The target was Mutator protein.

Target sequence: MTEKIKNWVNICVLKNQEILLLNRQHDNFPGWIPPGGKVEFPESFFEAALRELKEETGLTALNLELKGISGFTNSIGNERFVFYDFLCTQFAGELSTSAEGEPKWWNLKDIDKIPMQDEIRKRLPLYFRKGSFESINYWDDNKKCISENKTILFD

Starting binder sequence: MTLTEKLEAKYANFTPDQAQRELHRLYLAFDDADDRVRHEGRTPENLAALKEADDTFATAIKVFRKRPGNRDLANFMRMHYPAIAR

Predicted complex (target, then binder):
């Protein structure tokens, strides 16, 4: 059985205790999300992160740190979804809006109040730790639920 | 008939296993339509196909969420697909 791997990037942009999120104006999947998207052949993950940040926010990253790898497995399609989670703390340019949504700065003190998916909210603090992380969700086909989240912190 | 009524009828006897496979199929159709808009252009044809795939996927999630035994499946789809479909 051939496993298929789907590669994505996420970019958390941090400045002065604020993070940059996109207001997804999608009726079915509304909420604030970090910039990100699919990795396109033949770019590296680093190149994909630079491109997605620029395309979605107008910003040019001056640094990117790979903070973690997250994702989930989907046994129905024999698929593994991998997110390469980058932190950006230095950037240039002016914010602009894309089809992915309006960018806005949010203070980290308000993280529990931001309209977003719980899994995204839970992952956000991991970006700000000194070490890196891996965080994988597993779907249990028999129970029809997420049976386990395995989060490993690398200090 | 509304899209909701069509899907309720289509899915009337779906088991949770069938629901999971159907939701995955609809996600892949949405993802493929989104890729066409991104890589082949924002033509009226591509945008219409994306809208149709998106409406179908979202409506199917709502239909299955109403049924006993499908709540966690629908939550899984909401949790992962918006993050992936970025």
């Amino acid at each position: 059985m051939t496993e298929k791997i789907k590669n994505w990037v996420n970019i958390c942009v941090l400045k002065n205790q604020e993070i940059l999120l996109l207001n997804r104006q999608h009726d079915n999947f509304p909420g604030w999300i970090p910039p990100g998207g699919k990795v396109e052949f033949p770019e590296s993950f680093f190149e994909a992160a630079l491109r997605e940040l620029k395309e979605e926010t107008g910003l040019t990253a001056l640094n990117l740190e790979l903070k973690g790898i997250s994702g989930f497995t989907n046994s129905i399609g024999n698929e593994r979804f991998v997110f390469y989670d980058f932190l950006c703390t230095q950037f240039a340019g002016e914010l602009s809006t894309s089809a992915e949504g309006e960018p806005k700065w949010w203070n980290l003190k308000d993280i529990d109040k931001i309209p977003m998916q719980d899994e995204i909210r839970k992952r956000l603090p991991l970006y700000f730790r000194k070490g890196s992380f891996e965080s994988i969700n597993y779907w249990d086909d028999n129970k029809k639920c997420i049976s386990e989240n395995k989060t490993i912190l690398f200090d | 008939m509304t899209l909701t009524e069509k899907l309720e009828a289509k899915y009337a006897n779906f088991t949770p296993d069938q629901a999971q496979r159907e939701l995955h199929r609809l996600y892949l159709a949405f993802d493929d339509a989104d890729d066409r808009v991104r890589h082949e252009g924002r033509t009226p044809e591509n945008l219409a196909a994306l809208k149709e795939a998106d409406d179908t996927f979202a409506t199917a999630i709502k239909v299955f969420r109403k049924r006993p035994g499908n709540r966690d499946l629908a939550n899984f789809m909401r949790m992962h697909y918006p993050a992936i479909a970025r």

All structures and binding effects described here were predicted by evaluating modelled interfaces, and none was measured.

## Design 1: R42F and F76W

The first design combined R42F, in a binder loop, with F76W, in helix 4, and computed binding went down. Neither this variant nor the starting binder could be placed reliably on the target, so no contacts explained the decline. The starting binder remained the current lead.

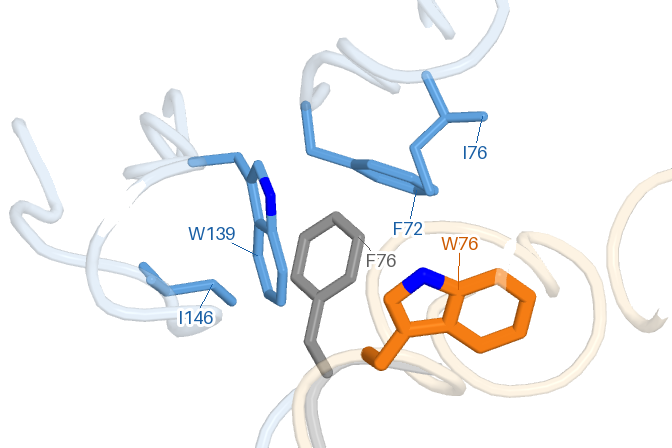
F76W is shown with the old side chain in gray, the new one in orange, and target residues Phe72, Ile76, Trp139 and Ile146 in blue. Each close-up shows one of several predicted models, with close polar atoms joined by dashes; the text goes by what most predictions agree on, which may be fewer bonds.

## Design 2: Y27Q

The substitution Y27Q, in helix 2, sent computed binding down. It exchanged an aromatic ring for a flexible amide, but with the binding mode still uncertain, the cost could not be traced to a contact. The binder kept Tyr27.

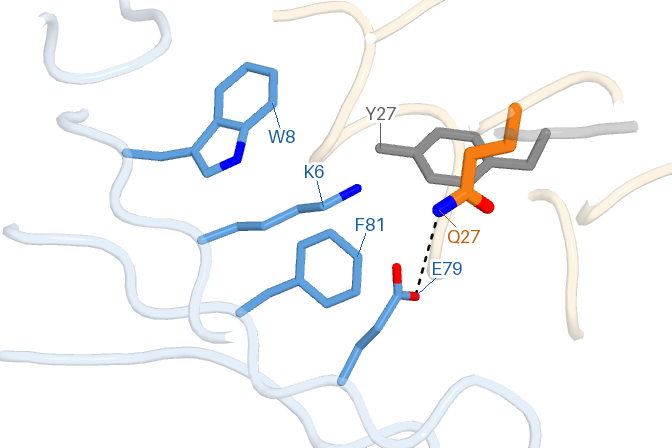
Y27Q is shown with target residues Lys6, Trp8, Glu79 and Phe81.

## Design 3: R78Q and H80T

With R78Q and H80T together in helix 4, computed binding went up, and a well-defined complex emerged. Binder Gln78 lay against target Phe29 and hydrogen-bonded through its own backbone to target Gln117, while binder Thr80 met target Phe72. Smaller, neutral side chains may have fitted these aromatic surfaces more easily, although neither substitution could be credited alone. This design became the current lead.

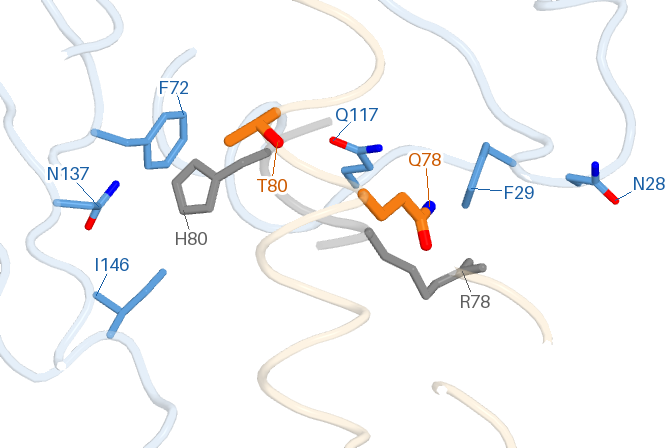
R78Q and H80T appear with target residues including Phe29, Phe72 and Gln117.

## Design 4: F76I

After F76I in helix 4, computed binding went down sharply. In the current lead, Phe76 nestled among target Phe72, Asn74, Trp139 and Ile146, whereas the variant had no dependable placement. Isoleucine is also hydrophobic, but its short, branched shape probably could not replace a flat ring in this partly aromatic patch. Phenylalanine was retained.

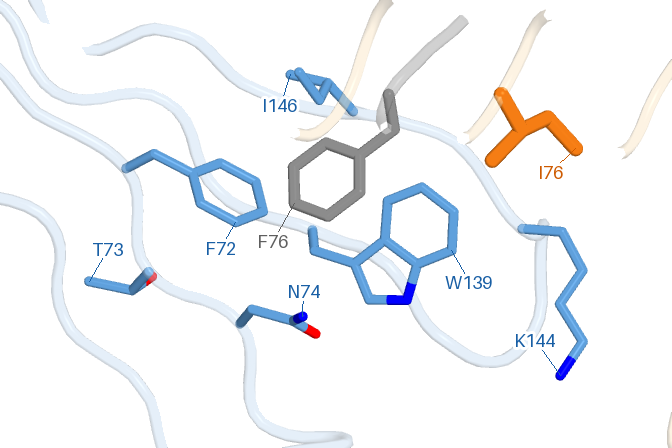
F76I is shown among target residues including Phe72, Asn74, Trp139 and Ile146.

## Design 5: Y27D

Y27D put an acid into helix 2, and computed binding went down. Binder Tyr27 had rested against target Glu79 and Phe81. The aspartate formed a salt bridge with target Lys6 but also brought its negative charge close to that of Glu79.

The binder shifted, making new contacts with target Lys4 and Gln117 while losing others, including the hydrogen bond from its His24 to target Glu79 and the salt bridge from its Asp35 to target Lys38. Repulsion and lost packing plausibly outweighed the new ion pair, and the substitution was dropped.

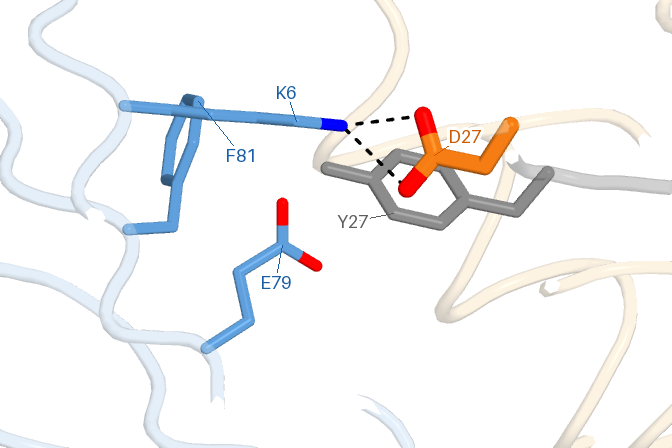
Y27D appears with target residues Lys6, Glu79 and Phe81.

## Design 6: Q20W and H24M

When Q20W and H24M were introduced into helix 2, computed binding went down steeply. Binder Gln20 had touched target Ile76 and Lys144 and hydrogen-bonded to target Trp139 and the backbone of Asp141. Binder His24 had also touched Ile76 and hydrogen-bonded to target Glu79. The more hydrophobic replacements probably could not sustain this polar network, but the variant could not be positioned with confidence, and their effects were inseparable. Neither was kept.

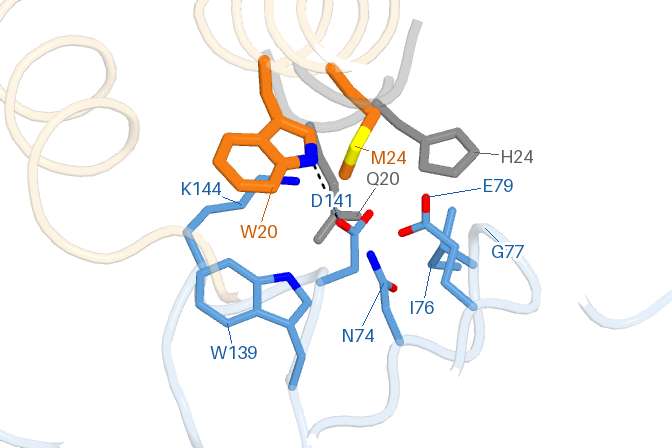
Q20W and H24M are shown with target residues including Ile76, Glu79, Trp139, Asp141 and Lys144.

## Design 7: Q20D and D31S

Pairing Q20D with D31S, both in helix 2, drove computed binding far down and left the binding mode unresolved. Binder Asp31 had formed salt bridges with target Lys6 and Lys38, which neutral serine cannot do. At binder position 20, aspartate lacked the reach and hydrogen-bond donor of glutamine, and might have been repelled by target Asp141. Either change could have been responsible, and the current lead stood.

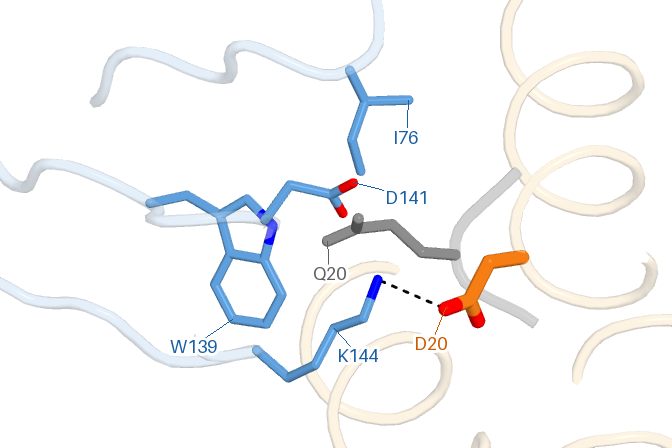
Q20D is shown with target residues Ile76, Trp139, Asp141 and Lys144.

## Design 8: Q78L

Q78L, in helix 4, left computed binding about the same. Leucine preserved the contact with target Phe29, the backbone hydrogen bond to target Gln117 disappeared, and binder Pro16 gained a contact with target Lys144. This suggested that packing mattered more at position 78 than the amide did. With no clear advantage to leucine, glutamine stayed.

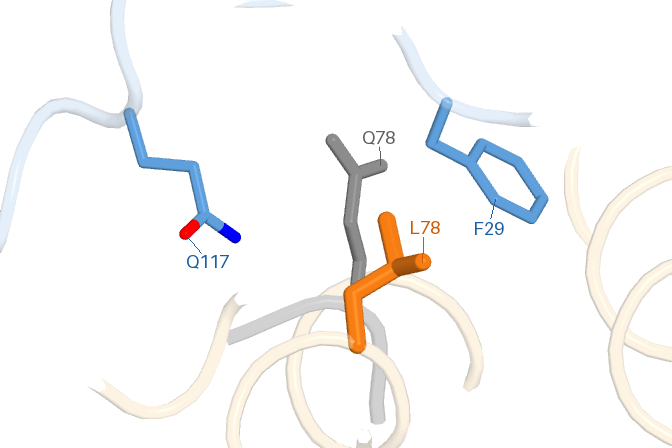
Q78L appears with target residues Phe29 and Gln117.

## Design 9: Q78N

With Q78N at the same position, computed binding went down by a wide margin. Asparagine retains the amide but is one methylene shorter, so it may have offered target Phe29 too little nonpolar surface compared with glutamine or leucine. No reliable complex was obtained to check this reading, and the substitution was discarded.

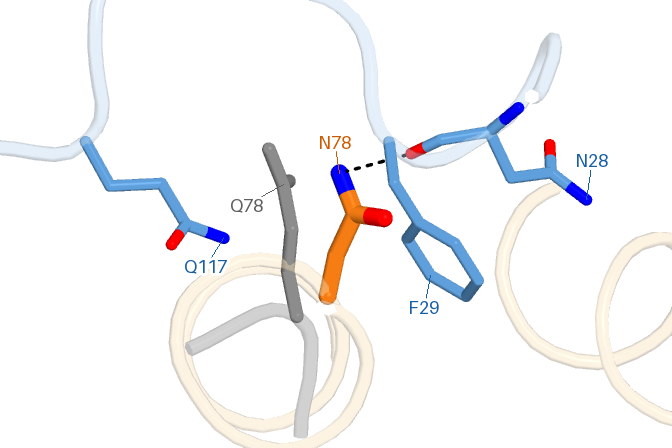
Q78N is shown with target residues Asn28, Phe29 and Gln117.

## Design 10: A58K and F76M

This design joined A58K in helix 3 to F76M in helix 4, and computed binding went down heavily. Binder Ala58 had sat against target Asn28 and Phe29, where a long, charged lysine might not fit. Methionine, meanwhile, removed the binder ring that had met target Phe72 and Trp139. The variant's orientation was uncertain, and the loss could not be assigned to either change. Both were set aside.

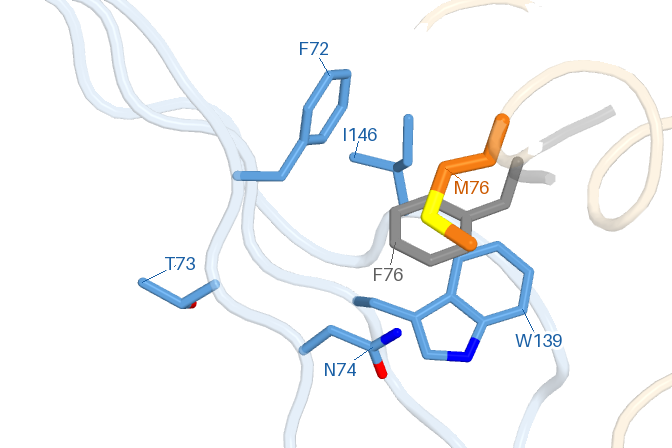
F76M appears among target residues including Phe72, Asn74, Trp139 and Ile146.

## Design 11: D72R

The charge reversal D72R, in helix 4, brought computed binding down. Arginine touched target Cys145 just as aspartate had, so the local contact did not explain the result. Elsewhere, binder Gln20 switched its hydrogen bond from target Trp139 to Lys144, and binder Ala58 and Ile61 lost touch with target Phe29. New contacts from binder Met79 and Tyr81 apparently did not compensate, and the current lead was unchanged.

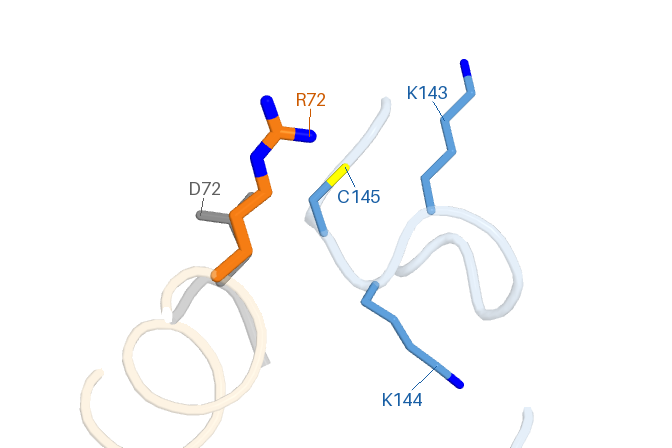
D72R is shown with target residues Lys143, Lys144 and Cys145.

## Design 12: Q78V

Q78V placed valine in helix 4, and computed binding went down. Valine contacted target Phe29 and Gln117, but the backbone hydrogen bond to Gln117 was gone. Binder Ala58 and Tyr81 lost their packing against Phe29, while binder Ala58 and Ile61 gained contacts with target Asn28. Binder Gln20 again traded target Trp139 for Lys144 as a hydrogen-bond partner. Branching next to the backbone, which helices tolerate poorly, may explain why valine fared worse than leucine. The binder kept Gln78.

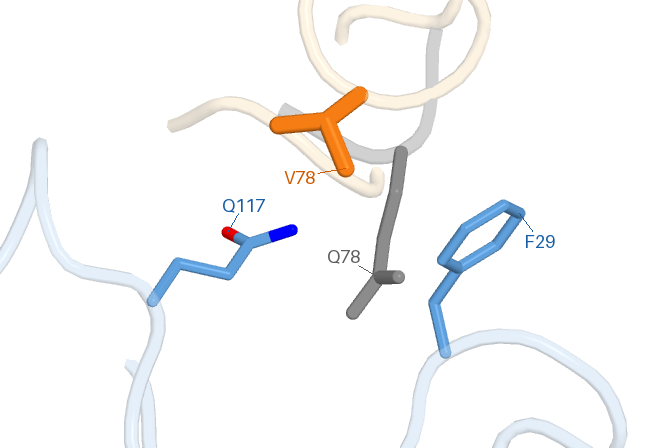
Q78V appears with target residues Phe29 and Gln117.

## Design 13: P82D

Following P82D in helix 4, computed binding went up sharply. Binder Pro82 had only grazed target Trp8, Arg24 and Gln117, whereas aspartate hydrogen-bonded to Gln117. Removing proline also restored a backbone NH, which may have let the helix sit more favorably.

Farther away, binder Pro16 and Asp17 settled against target Lys144, and binder Tyr27 gained a hydrogen bond to target Glu79. Contacts from binder Asp72 to target Cys145 and from binder Met79 to target Ile146 were lost. This design became the current lead.

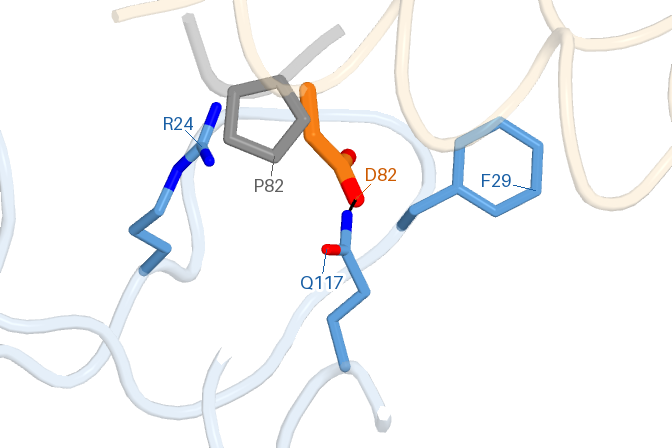
P82D is shown with target residues Arg24, Phe29 and Gln117.

## Design 14: D82N

D82N neutralized the new side chain, and computed binding held roughly level. Asparagine maintained the hydrogen bond to target Gln117, although binder Asp31 lost its salt bridge with target Lys38. The preceding gain therefore probably owed more to hydrogen bonding or the removal of proline than to negative charge. Asp82 remained in the current lead.

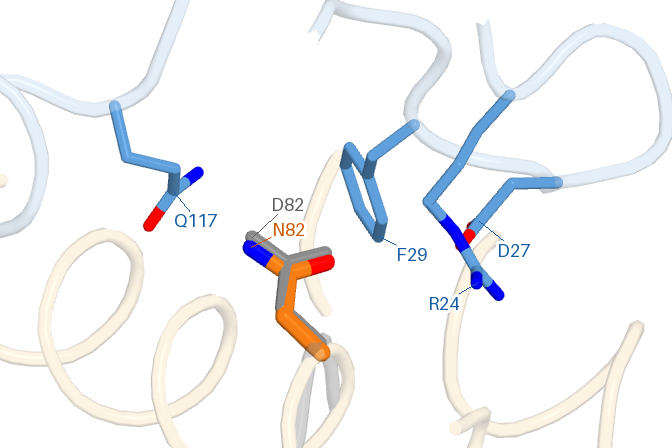
D82N appears with target residues Arg24, Asp27, Phe29 and Gln117.

## Design 15: Y27Q and D72N

Combining Y27Q in helix 2 with D72N in helix 4 made little difference to computed binding. Binder Gln27 kept the hydrogen bond to target Glu79 but lacked the tyrosine's packing against Glu79 and Phe81. Binder Asn72, like the aspartate before it, lay against target Trp139. Binder Ala83 gained a contact with target Phe81, and binder Asp17 lost its packing against target Lys144.

Y27Q alone had been unfavorable in the starting binder, so its effect seemed to depend on the surrounding sequence, possibly including D72N. Neither substitution was carried forward.

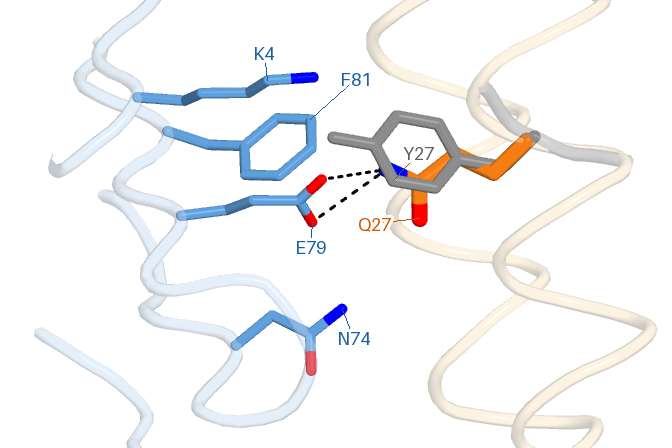
Y27Q is shown with target residues Lys4, Asn74, Glu79 and Phe81.

## Design 16: M79H

With M79H in helix 4, computed binding went down. Binder Met79 had lain against target Phe72 and Glu119. Histidine kept the Glu119 contact and hydrogen-bonded to target Gln117 but no longer reached Phe72, and binder Tyr81 lost its hydrogen bond to the backbone of target Asn28. The added polar contact apparently did not repay these losses, so methionine stayed.

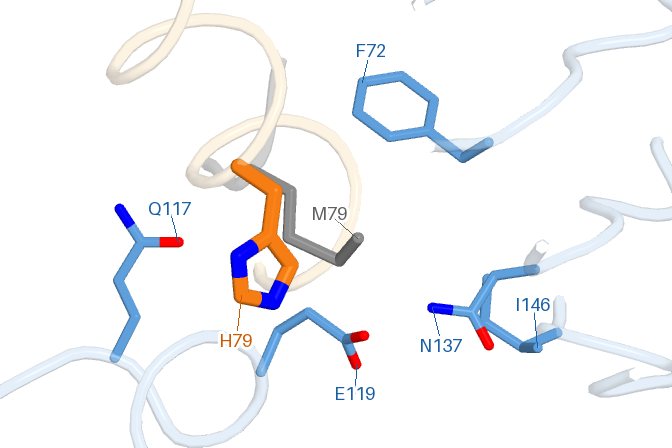
M79H appears with target residues including Phe72, Gln117 and Glu119.

## The resulting binder and the target's preferences

Design 13 was the best overall. It carried R78Q, H80T and P82D, and its computed binding was far above that of the starting binder.

Final binder sequence: MTLTEKLEAKYANFTPDQAQRELHRLYLAFDDADDRVRHEGRTPENLAALKEADDTFATAIKVFRKRPGNRDLANFMQMTYDAIAR

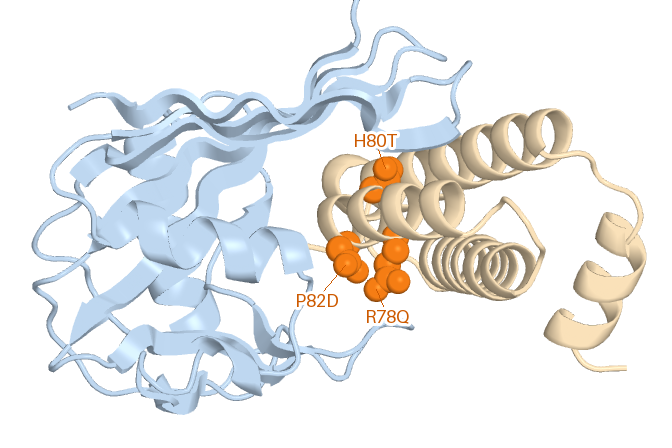
The whole final complex is shown with the target in pale blue, the binder in pale orange, and the side chains changed by R78Q, H80T and P82D as orange spheres.

On binder helix 4, the predictions favored phenylalanine at position 76 against target Phe72 and Trp139, with methionine at 79 and threonine at 80 also meeting Phe72, though the threonine was never tested alone. They preferred glutamine or leucine at 78 beside target Phe29, and aspartate or asparagine at 82 to hydrogen-bond with target Gln117.

On helix 2, they favored keeping Gln20 and His24 for hydrogen bonding and Asp31 opposite the target's lysines, along with small Ala58 on helix 3, although all four were changed only in paired substitutions. Binder position 27 suited a neutral hydrogen-bond partner for target Glu79, either tyrosine or, in one setting, glutamine.

The predictions argued against giving the binder aspartate at 27, arginine at 72, isoleucine at 76, asparagine or valine at 78, histidine at 79 or proline at 82. At positions 27 and 79, a new polar contact did not appear to justify giving up packing against the target's aromatic rings.